# A helical minibinder against a possible lyase from Actinomycetes

The target was a possible lyase from Actinomycetes, and the sequence used may be one domain of it. Its binding site consisted mainly of strand residues and neighboring loops.

Target sequence: MITGLSIATVWVLDQESAKRFYTEKLGFELRTDSAMGDFRWVTVGAEDQPGLEITLMEAAAPSLDPESAEQVRSLLAKGVLGAGVLSTDDCHATYRELSARGVEFVQEPTNRPYGIEALLRDDSGNWFSLTQRHEEMDPTAEWDPCVEGGSRN

Starting minibinder, 81 residues: SDLTLAQDYEIFMRIMATIRNAIRNNPNFEAARKSFKRMYADMLRRVRDEIENGDPDSQDGRDAREYDVELMELLPEVEAL

Computed backbone of the complex, before any changes:
Amino acid sequence: MITGLSIATVWVLDQESAKRFYTEKLGFELRTDSAMGDFRWVTVGAEDQPGLEITLMEAAAPSLDPESAEQVRSLLAKGVLGAGVLSTDDCHATYRELSARGVEFVQEPTNRPYGIEALLRDDSGNWFSLTQRHEEMDPTAEWDPCVEGGSRN
Amino acid sequence: SDLTLAQDYEIFMRIMATIRNAIRNNPNFEAARKSFKRMYADMLRRVRDEIENGDPDSQDGRDAREYDVELMELLPEVEAL
């Protein structure tokens, strides 16, 4: 049986720029950066998530033929490619810190049924959700009609 | 490189899988064929150098002998590209 996802691909425009963005701006840990011929294998991961890495794969030959590479680069430029959901313990605080580091946010922290969510872009044009999940609630508490208007009190 | 031979070999195999998939989906992708052959030659060179010049009782020495066998099994695929 499948036991997990260990390496996920994020397509990037430039691996050196992406390495710096993911480590210096987003605070990921660099796991691998190894050149082999015309290929560079670059991976990052969250310190508390050792079983999961993101490979920052350049949208270019030899990984993709020229036509496919151009199609991926065009979609990155449009900003339509979602690359995943990043977790945080405090969405507002993380938003303030990442914004101060120069990270582009296309949605400020917003209340959602599942938590507090902001949307950010990486240096290549991928977007991520940055989500602080609500503490699991008692389902009977969620069905209580006494809380009107979605009060934040 | 600061990587062990085993670490380099795993990265090599993962990159080769990526390139193999690109060639399968576009048989006329000549740059991918060239990259495949170059990476194979570079890895074989490193493995053979370890066998000839390294410590045969080290982990890298034991791994190099195993990887040489595997690279020889891959050679027909490389020659067919």

On the target, the strands presented a largely hydrophobic patch around M36, F39 and W41, bordered by the G37–D38 loop and the A61–P66 stretch. The binder faced this site with helix 1, helix 2 and a loop carrying F29.

All structures and outcomes here came from model predictions, not experiments. Each mutant was built on and compared with the working design, meaning the best one up to that point.

## The strand patch and its bordering loops

Binding-wise, the I15M/T18V mutant was predicted to be improved, and it became the working design. Binder M15 lay against target M36, F39 and W41, as isoleucine had, and V18 kept threonine's contacts with target F39 and S63. Trading a hydroxyl for a methyl may suit that aromatic neighbor, though T18V was not tested alone. Helix 2 gained contacts, with binder M39 reaching target F39, M43 reaching target M36 and D42 hydrogen bonding to the target G37 backbone. Binder D8 and I11 let go of target M36.

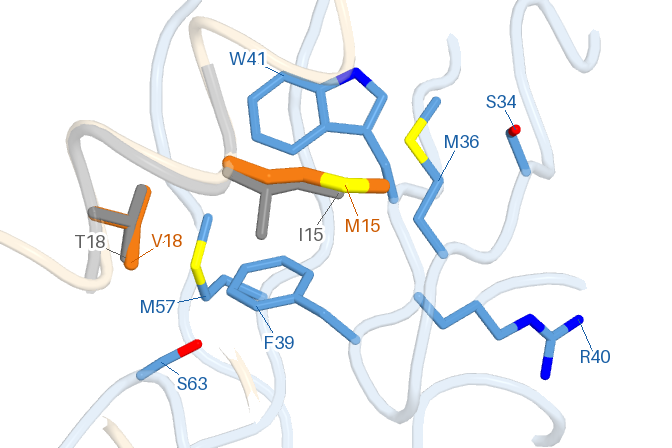
I15M/T18V near target M36, F39, W41 and S63, with old side chains gray, new ones orange and target residues blue. The close-ups each come from a single predicted structure, whose polar contacts are dashed; a bond that most other predictions lack is treated as absent in the text.

With M15I/F29L, predicted binding deteriorated sharply versus the working design. Binder I15 kept methionine's partners, but where F29 had spread across target A61, P62, L64, D65 and P66, leucine reached only D65. Binder S35 and D42 lost their hydrogen bonds, and M39 left target F39. Leucine may be too small to replace the ring, although either mutation could have contributed.

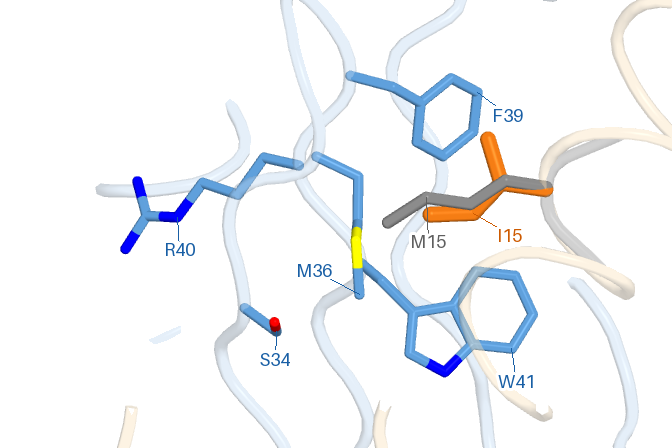
The M15I mutation of M15I/F29L, with target M36, F39 and W41.

When R38Y was introduced, the modelled complex was tighter, and the mutation was carried forward. Binder position 38, on helix 2, gave up a salt bridge with target D38 to rest a ring on target M36 and G37. Binder D42 exchanged its backbone hydrogen bond for contact with target M36. The added packing apparently outweighed the charge pair in this background.

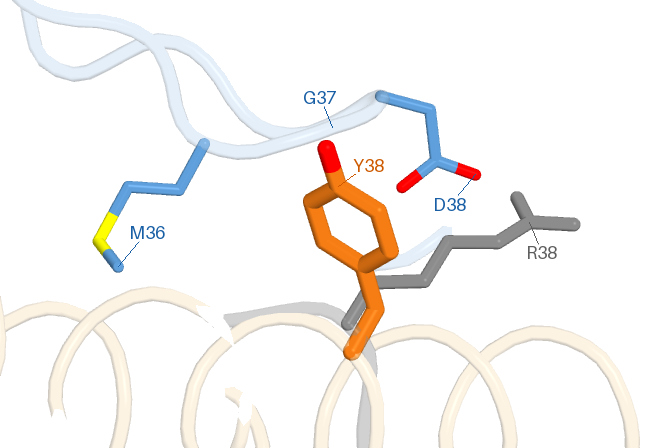
R38Y beside target M36, G37 and D38.

Per the model, binding after F29Y/D42L moved downward relative to the working design. Binder Y29 hydrogen bonded to the target L64 backbone but lost phenylalanine's hold on target A61 and P62. Binder L42 touched target M36 as aspartate had, while Y38 lost that contact. The new hydrogen bond may have been poor compensation for the packing, but the mutations were not separated.

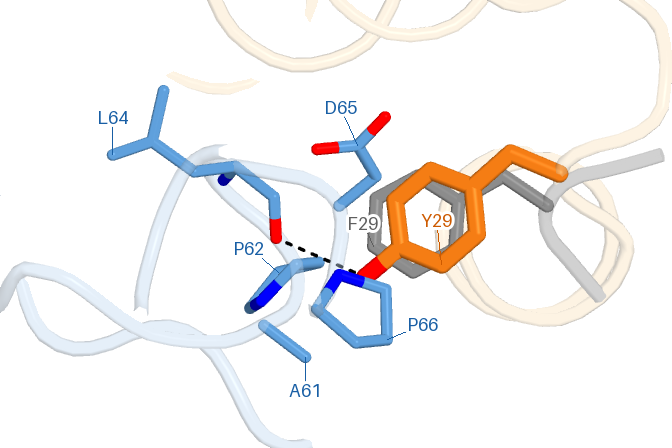
The F29Y mutation of F29Y/D42L, with target A61, P62, L64, D65 and P66.

In binding terms, the single M15I mutant was predicted to be impaired. Binder position 15 still met target M36, F39 and W41, and I11 gained target M36. On helix 2, however, Y38 and D42 lost target M36, and M39 lost target F39. In this background, flexible methionine may have let helix 2 settle better than branched isoleucine did.

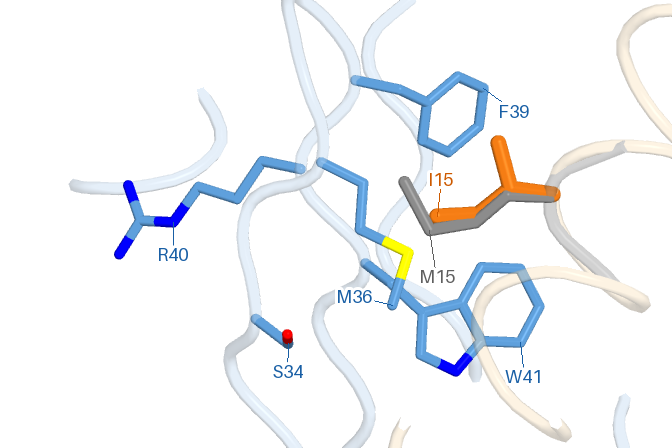
M15I against target M36, F39 and W41.

With I19L, computed binding held roughly steady, and the working design kept isoleucine. Either isomer at this helix 1 position touched target F39 and P62, suggesting some tolerance of side-chain shape. Binder D42 lost contact with target M36 at no evident cost.

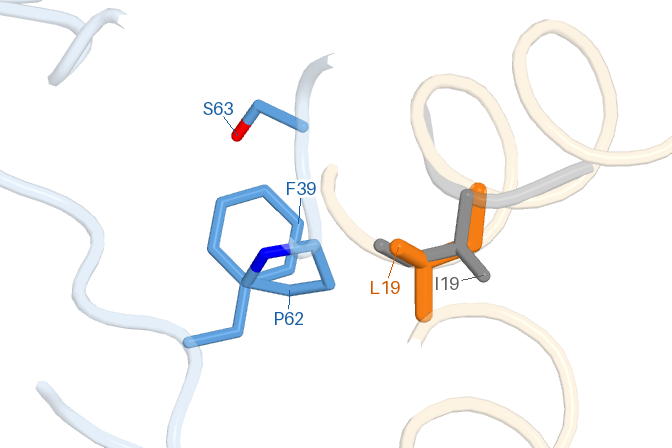
I19L with target F39, P62 and S63.

Introducing M15S/V18I/Y38T made the predicted complex much weaker. Binder S15 retained target F39 but lost M36 and W41, T38 only grazed target G37, and D42 left target M36. The larger binder I18 added target W41 and M57. Small polar residues at 15 and 38 probably uncovered more hydrophobic surface than that gain could offset.

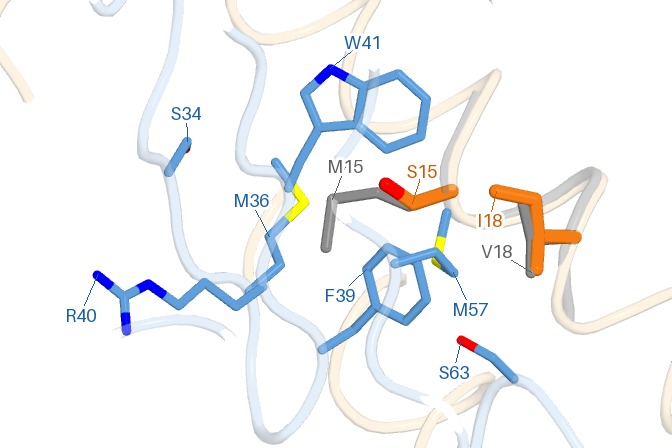
V18I and M15S from M15S/V18I/Y38T, with target M36, F39, W41, M57 and S63.

## Along helix 2

According to the model, S35F moved binding far downward. Binder S35 had hydrogen bonded to target D38 while touching P62. Phenylalanine kept target P62 and added G37 and F39, but could not form the bond. This position seemed to need the hydroxyl, a small side chain, or both.

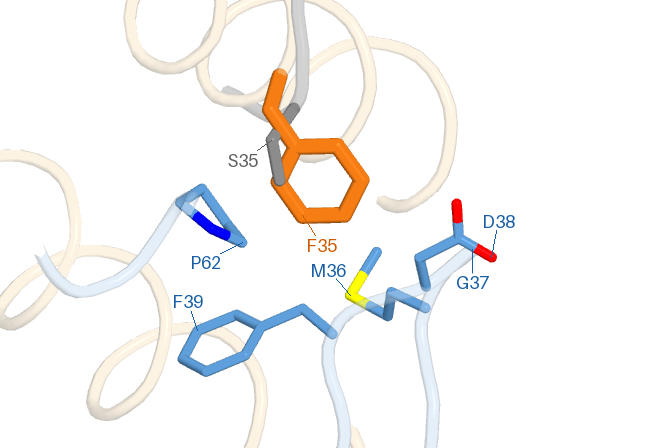
S35F with target G37, D38, F39 and P62.

Binding-wise, A31L was computed to be impaired. Binder A31 had only brushed target A61 and P62, whereas leucine sat firmly against target A61. The contacts did not explain the loss.

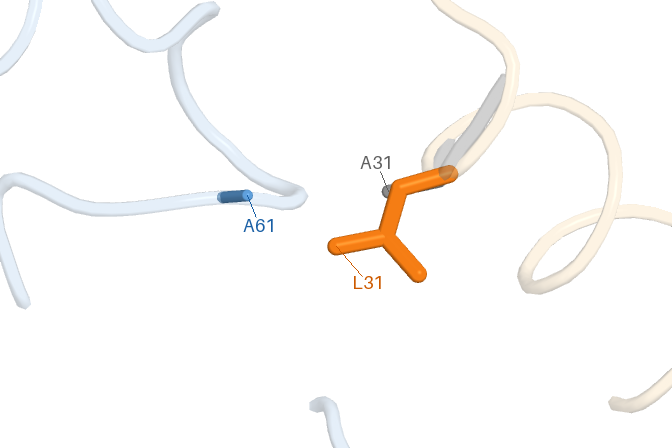
A31L next to target A61.

For V18L/M43V, predicted binding fell far below that of the working design. Binder V18 had rested on target F39 and S63, with M43 lightly touching target M36. The mutant could not be placed reliably on the target, leaving no new contacts to interpret.

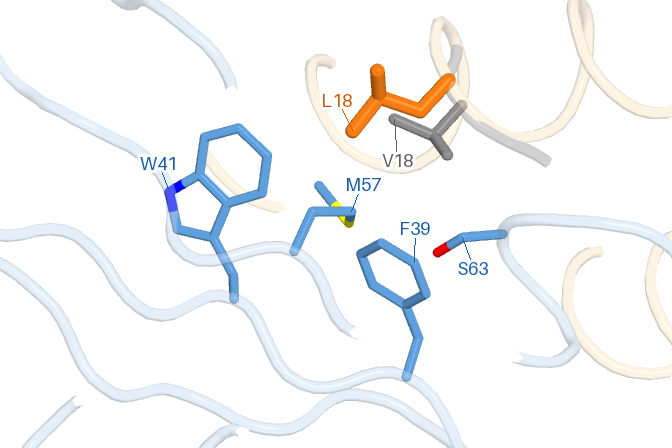
The V18L mutation of V18L/M43V, with target F39, W41, M57 and S63.

When M43V was introduced alone, the modelled complex was weaker. Valine made fuller contact with target M36 than methionine had, and binder M15 gained target S34 and A35, so the contacts offered no clear cause. The drop was smaller than for V18L/M43V, implying that leucine at binder position 18 had added a penalty of its own.

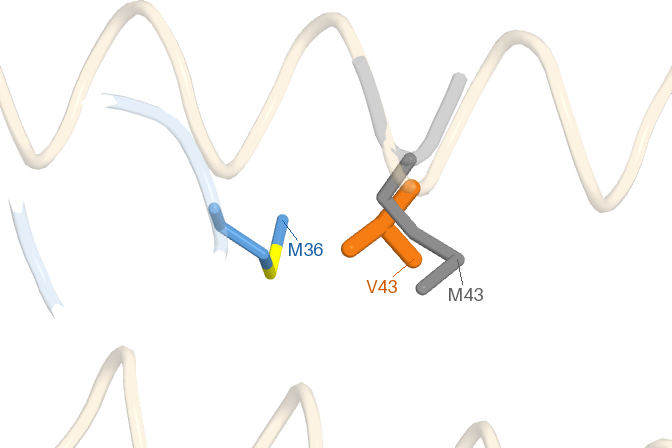
M43V beside target M36.

Per the model, binding after M39V moved upward, and the mutation joined the working design. Binder M39 had touched target M36 and F39, while valine touched only M36. Binder D42 regained its hydrogen bond to the target G37 backbone, M15 reached target A35, and Y38 largely withdrew from target M36 and G37. The shorter side chain may have let helix 2 sit more comfortably against the target loop.

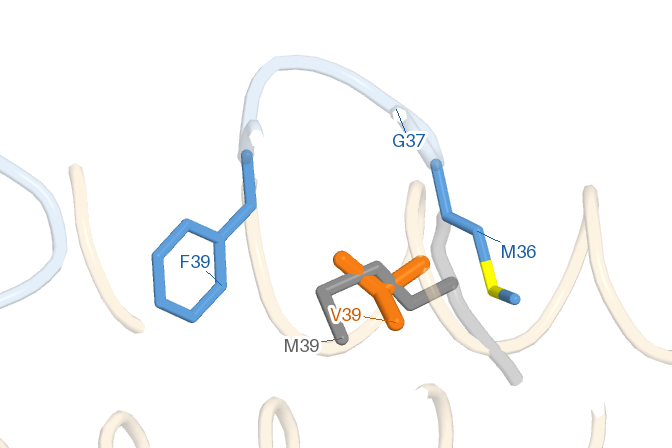
Binder M39V with target M36, G37 and F39.

## Both helices and the connecting loop

As for binding, I11Y/R14W was predicted to be severely impaired. On helix 1, I11 had contacted target T32, S34, M36 and W41, and R14 had lain against target I7 and W41. No dependable bound arrangement emerged for the mutant. The bulky rings may have crowded target W41, though this remained conjecture.

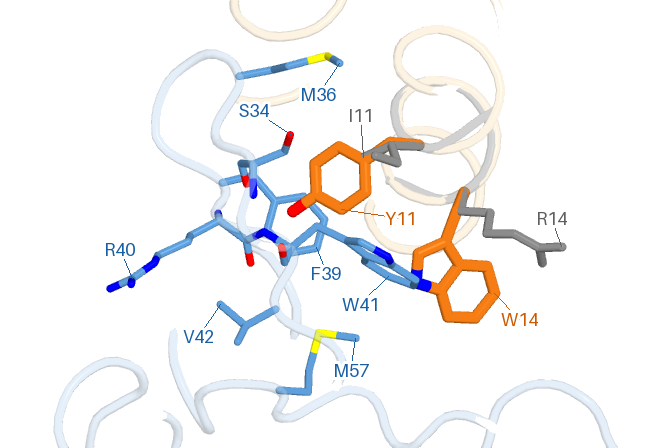
I11Y/R14W laid onto the working design's pose, with target S34, M36, F39, W41 and M57.

With F12M/Y38F/D42N, computed binding deteriorated versus the working design. Binder M12 and N42 kept their predecessors' contact with target M36, and F38 lay on target M36 and G37, where tyrosine had only skimmed G37 and D38. Binder V18 gained target M57, but M43 lost target M36 and position 42 lost its bond to the target G37 backbone. That bond or the missing binder F12 ring could have mattered.

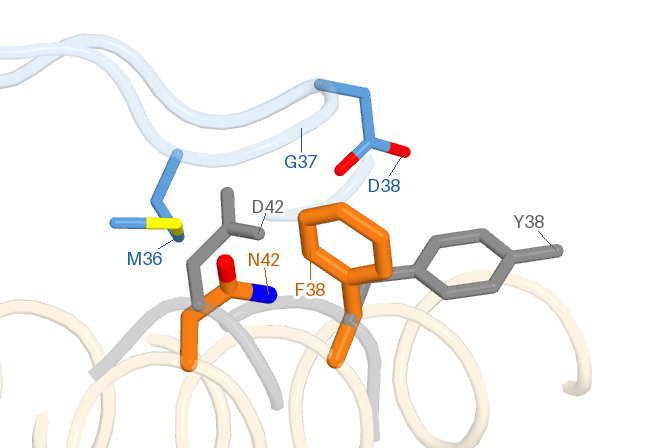
Y38F and D42N from F12M/Y38F/D42N, with target M36, G37 and D38.

When M15I was introduced into the design now carrying V39, the predicted complex was essentially no different, and M15 stayed. Isoleucine held target F39 and W41 but not A35 or M36. Binder I11 lost target S34, while Y38 gained target D38 and D42 gained packing against target G37. Methionine's earlier advantage thus appeared to depend on the residue at binder position 39.

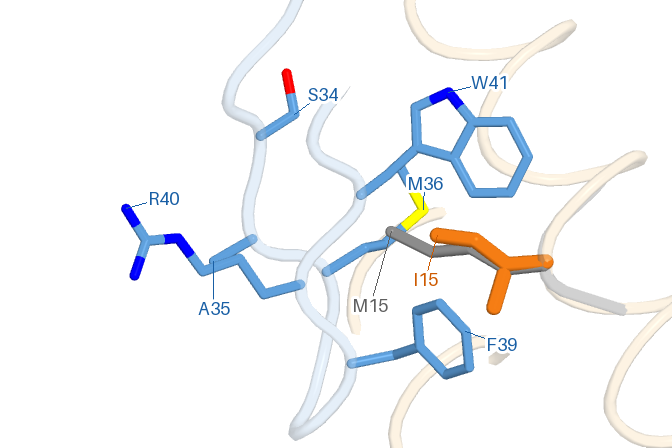
M15I with target A35, M36, F39 and W41.

In the model, M15I/F29S/Y38R moved binding neither clearly up nor down, and it was not adopted. Binder I15 again held target F39 and W41, R38 restored the salt bridge with target D38, and S29 kept none of phenylalanine's contacts. Elsewhere, binder N26 reached target D65, V18 reached target M57 and D42 leaned on target G37, while I11 lost target S34. The gains may have balanced the loss of the ring.

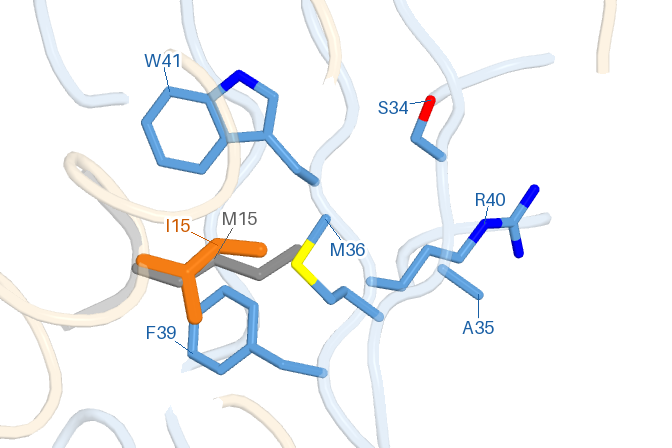
The M15I mutation of M15I/F29S/Y38R, with target A35, M36, F39 and W41.

Binding-wise, D8Q/M15I/Y38R was predicted to be improved, and it became the working design. On helix 1, D8 had grazed target S34 and M36, and Q8 grazed only M36. Binder I15 and R38 behaved as in the previous mutant, as did I11, V18 and D42, but this time F29 remained. Having both that ring and the salt bridge plausibly helped, although removing the negative charge at binder position 8 could also have contributed.

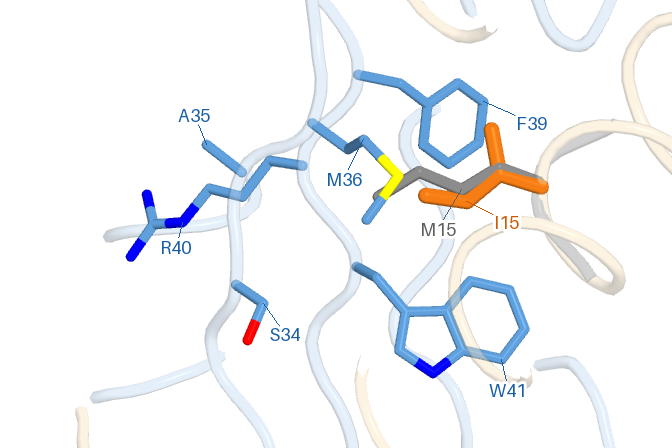
The M15I mutation of D8Q/M15I/Y38R, with target A35, M36, F39 and W41.

With F29N/R38K, modelled binding deteriorated versus the working design. Binder K38 preserved the salt bridge with target D38, but N29 retained only target D65 from phenylalanine's broad footprint. Binder N26 also touched target D65, while R46 lost its hydrogen bond to the target A35 backbone and its contact with target M36. Lost ring packing was a plausible cause, though the lysine could not be excluded.

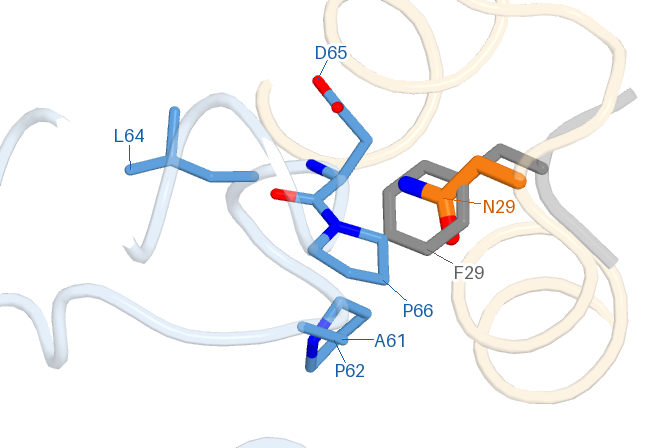
The F29N mutation of F29N/R38K, with target A61, P62, L64, D65 and P66.

## The interface as a whole

The best design overall came from the D8Q/M15I/Y38R mutant. Because positions 15 and 38 had reverted, it differed from the start only by D8Q/T18V/M39V. It was predicted to bind far better than the start, with a confidently modelled interface.

Final sequence: SDLTLAQQYEIFMRIMAVIRNAIRNNPNFEAARKSFKRVYADMLRRVRDEIENGDPDSQDGRDAREYDVELMELLPEVEAL

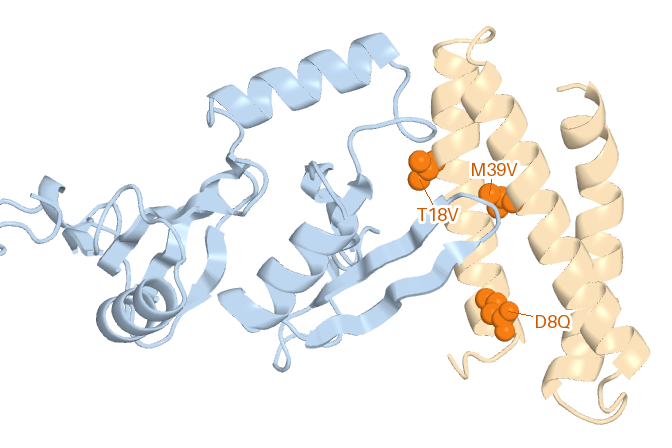
The final complex, with the target pale blue, the binder pale orange and side chains that differ from the start as orange spheres.

The predictions favored a hydrophobic helix 1 face over target M36, F39 and W41, built from binder I11, F12, I15, V18 and I19, with R14 against target I7 and W41. Binder position 15 accepted methionine or isoleucine once V39 was present, and position 19 accepted isoleucine or leucine. In the binder loop, phenylalanine at 29 covered the target's A61–P66 stretch most fully, although a mutant with serine there held level alongside other mutations.

On helix 2, the predictions favored small A31, hydrogen-bonding S35, compact V39 and methionine at 43. Binder D42 and R46 bonded to the target backbone on either side of target M36. Position 38 depended on context: tyrosine was preferred alongside binder M39, while the best design paired arginine with target D38.

The predictions disfavored added bulk at binder positions 31 and 35, valine at 43 and, within combined mutants, leucine at 18, large aromatics at 11 and 14, and small polar residues at 15 and 38.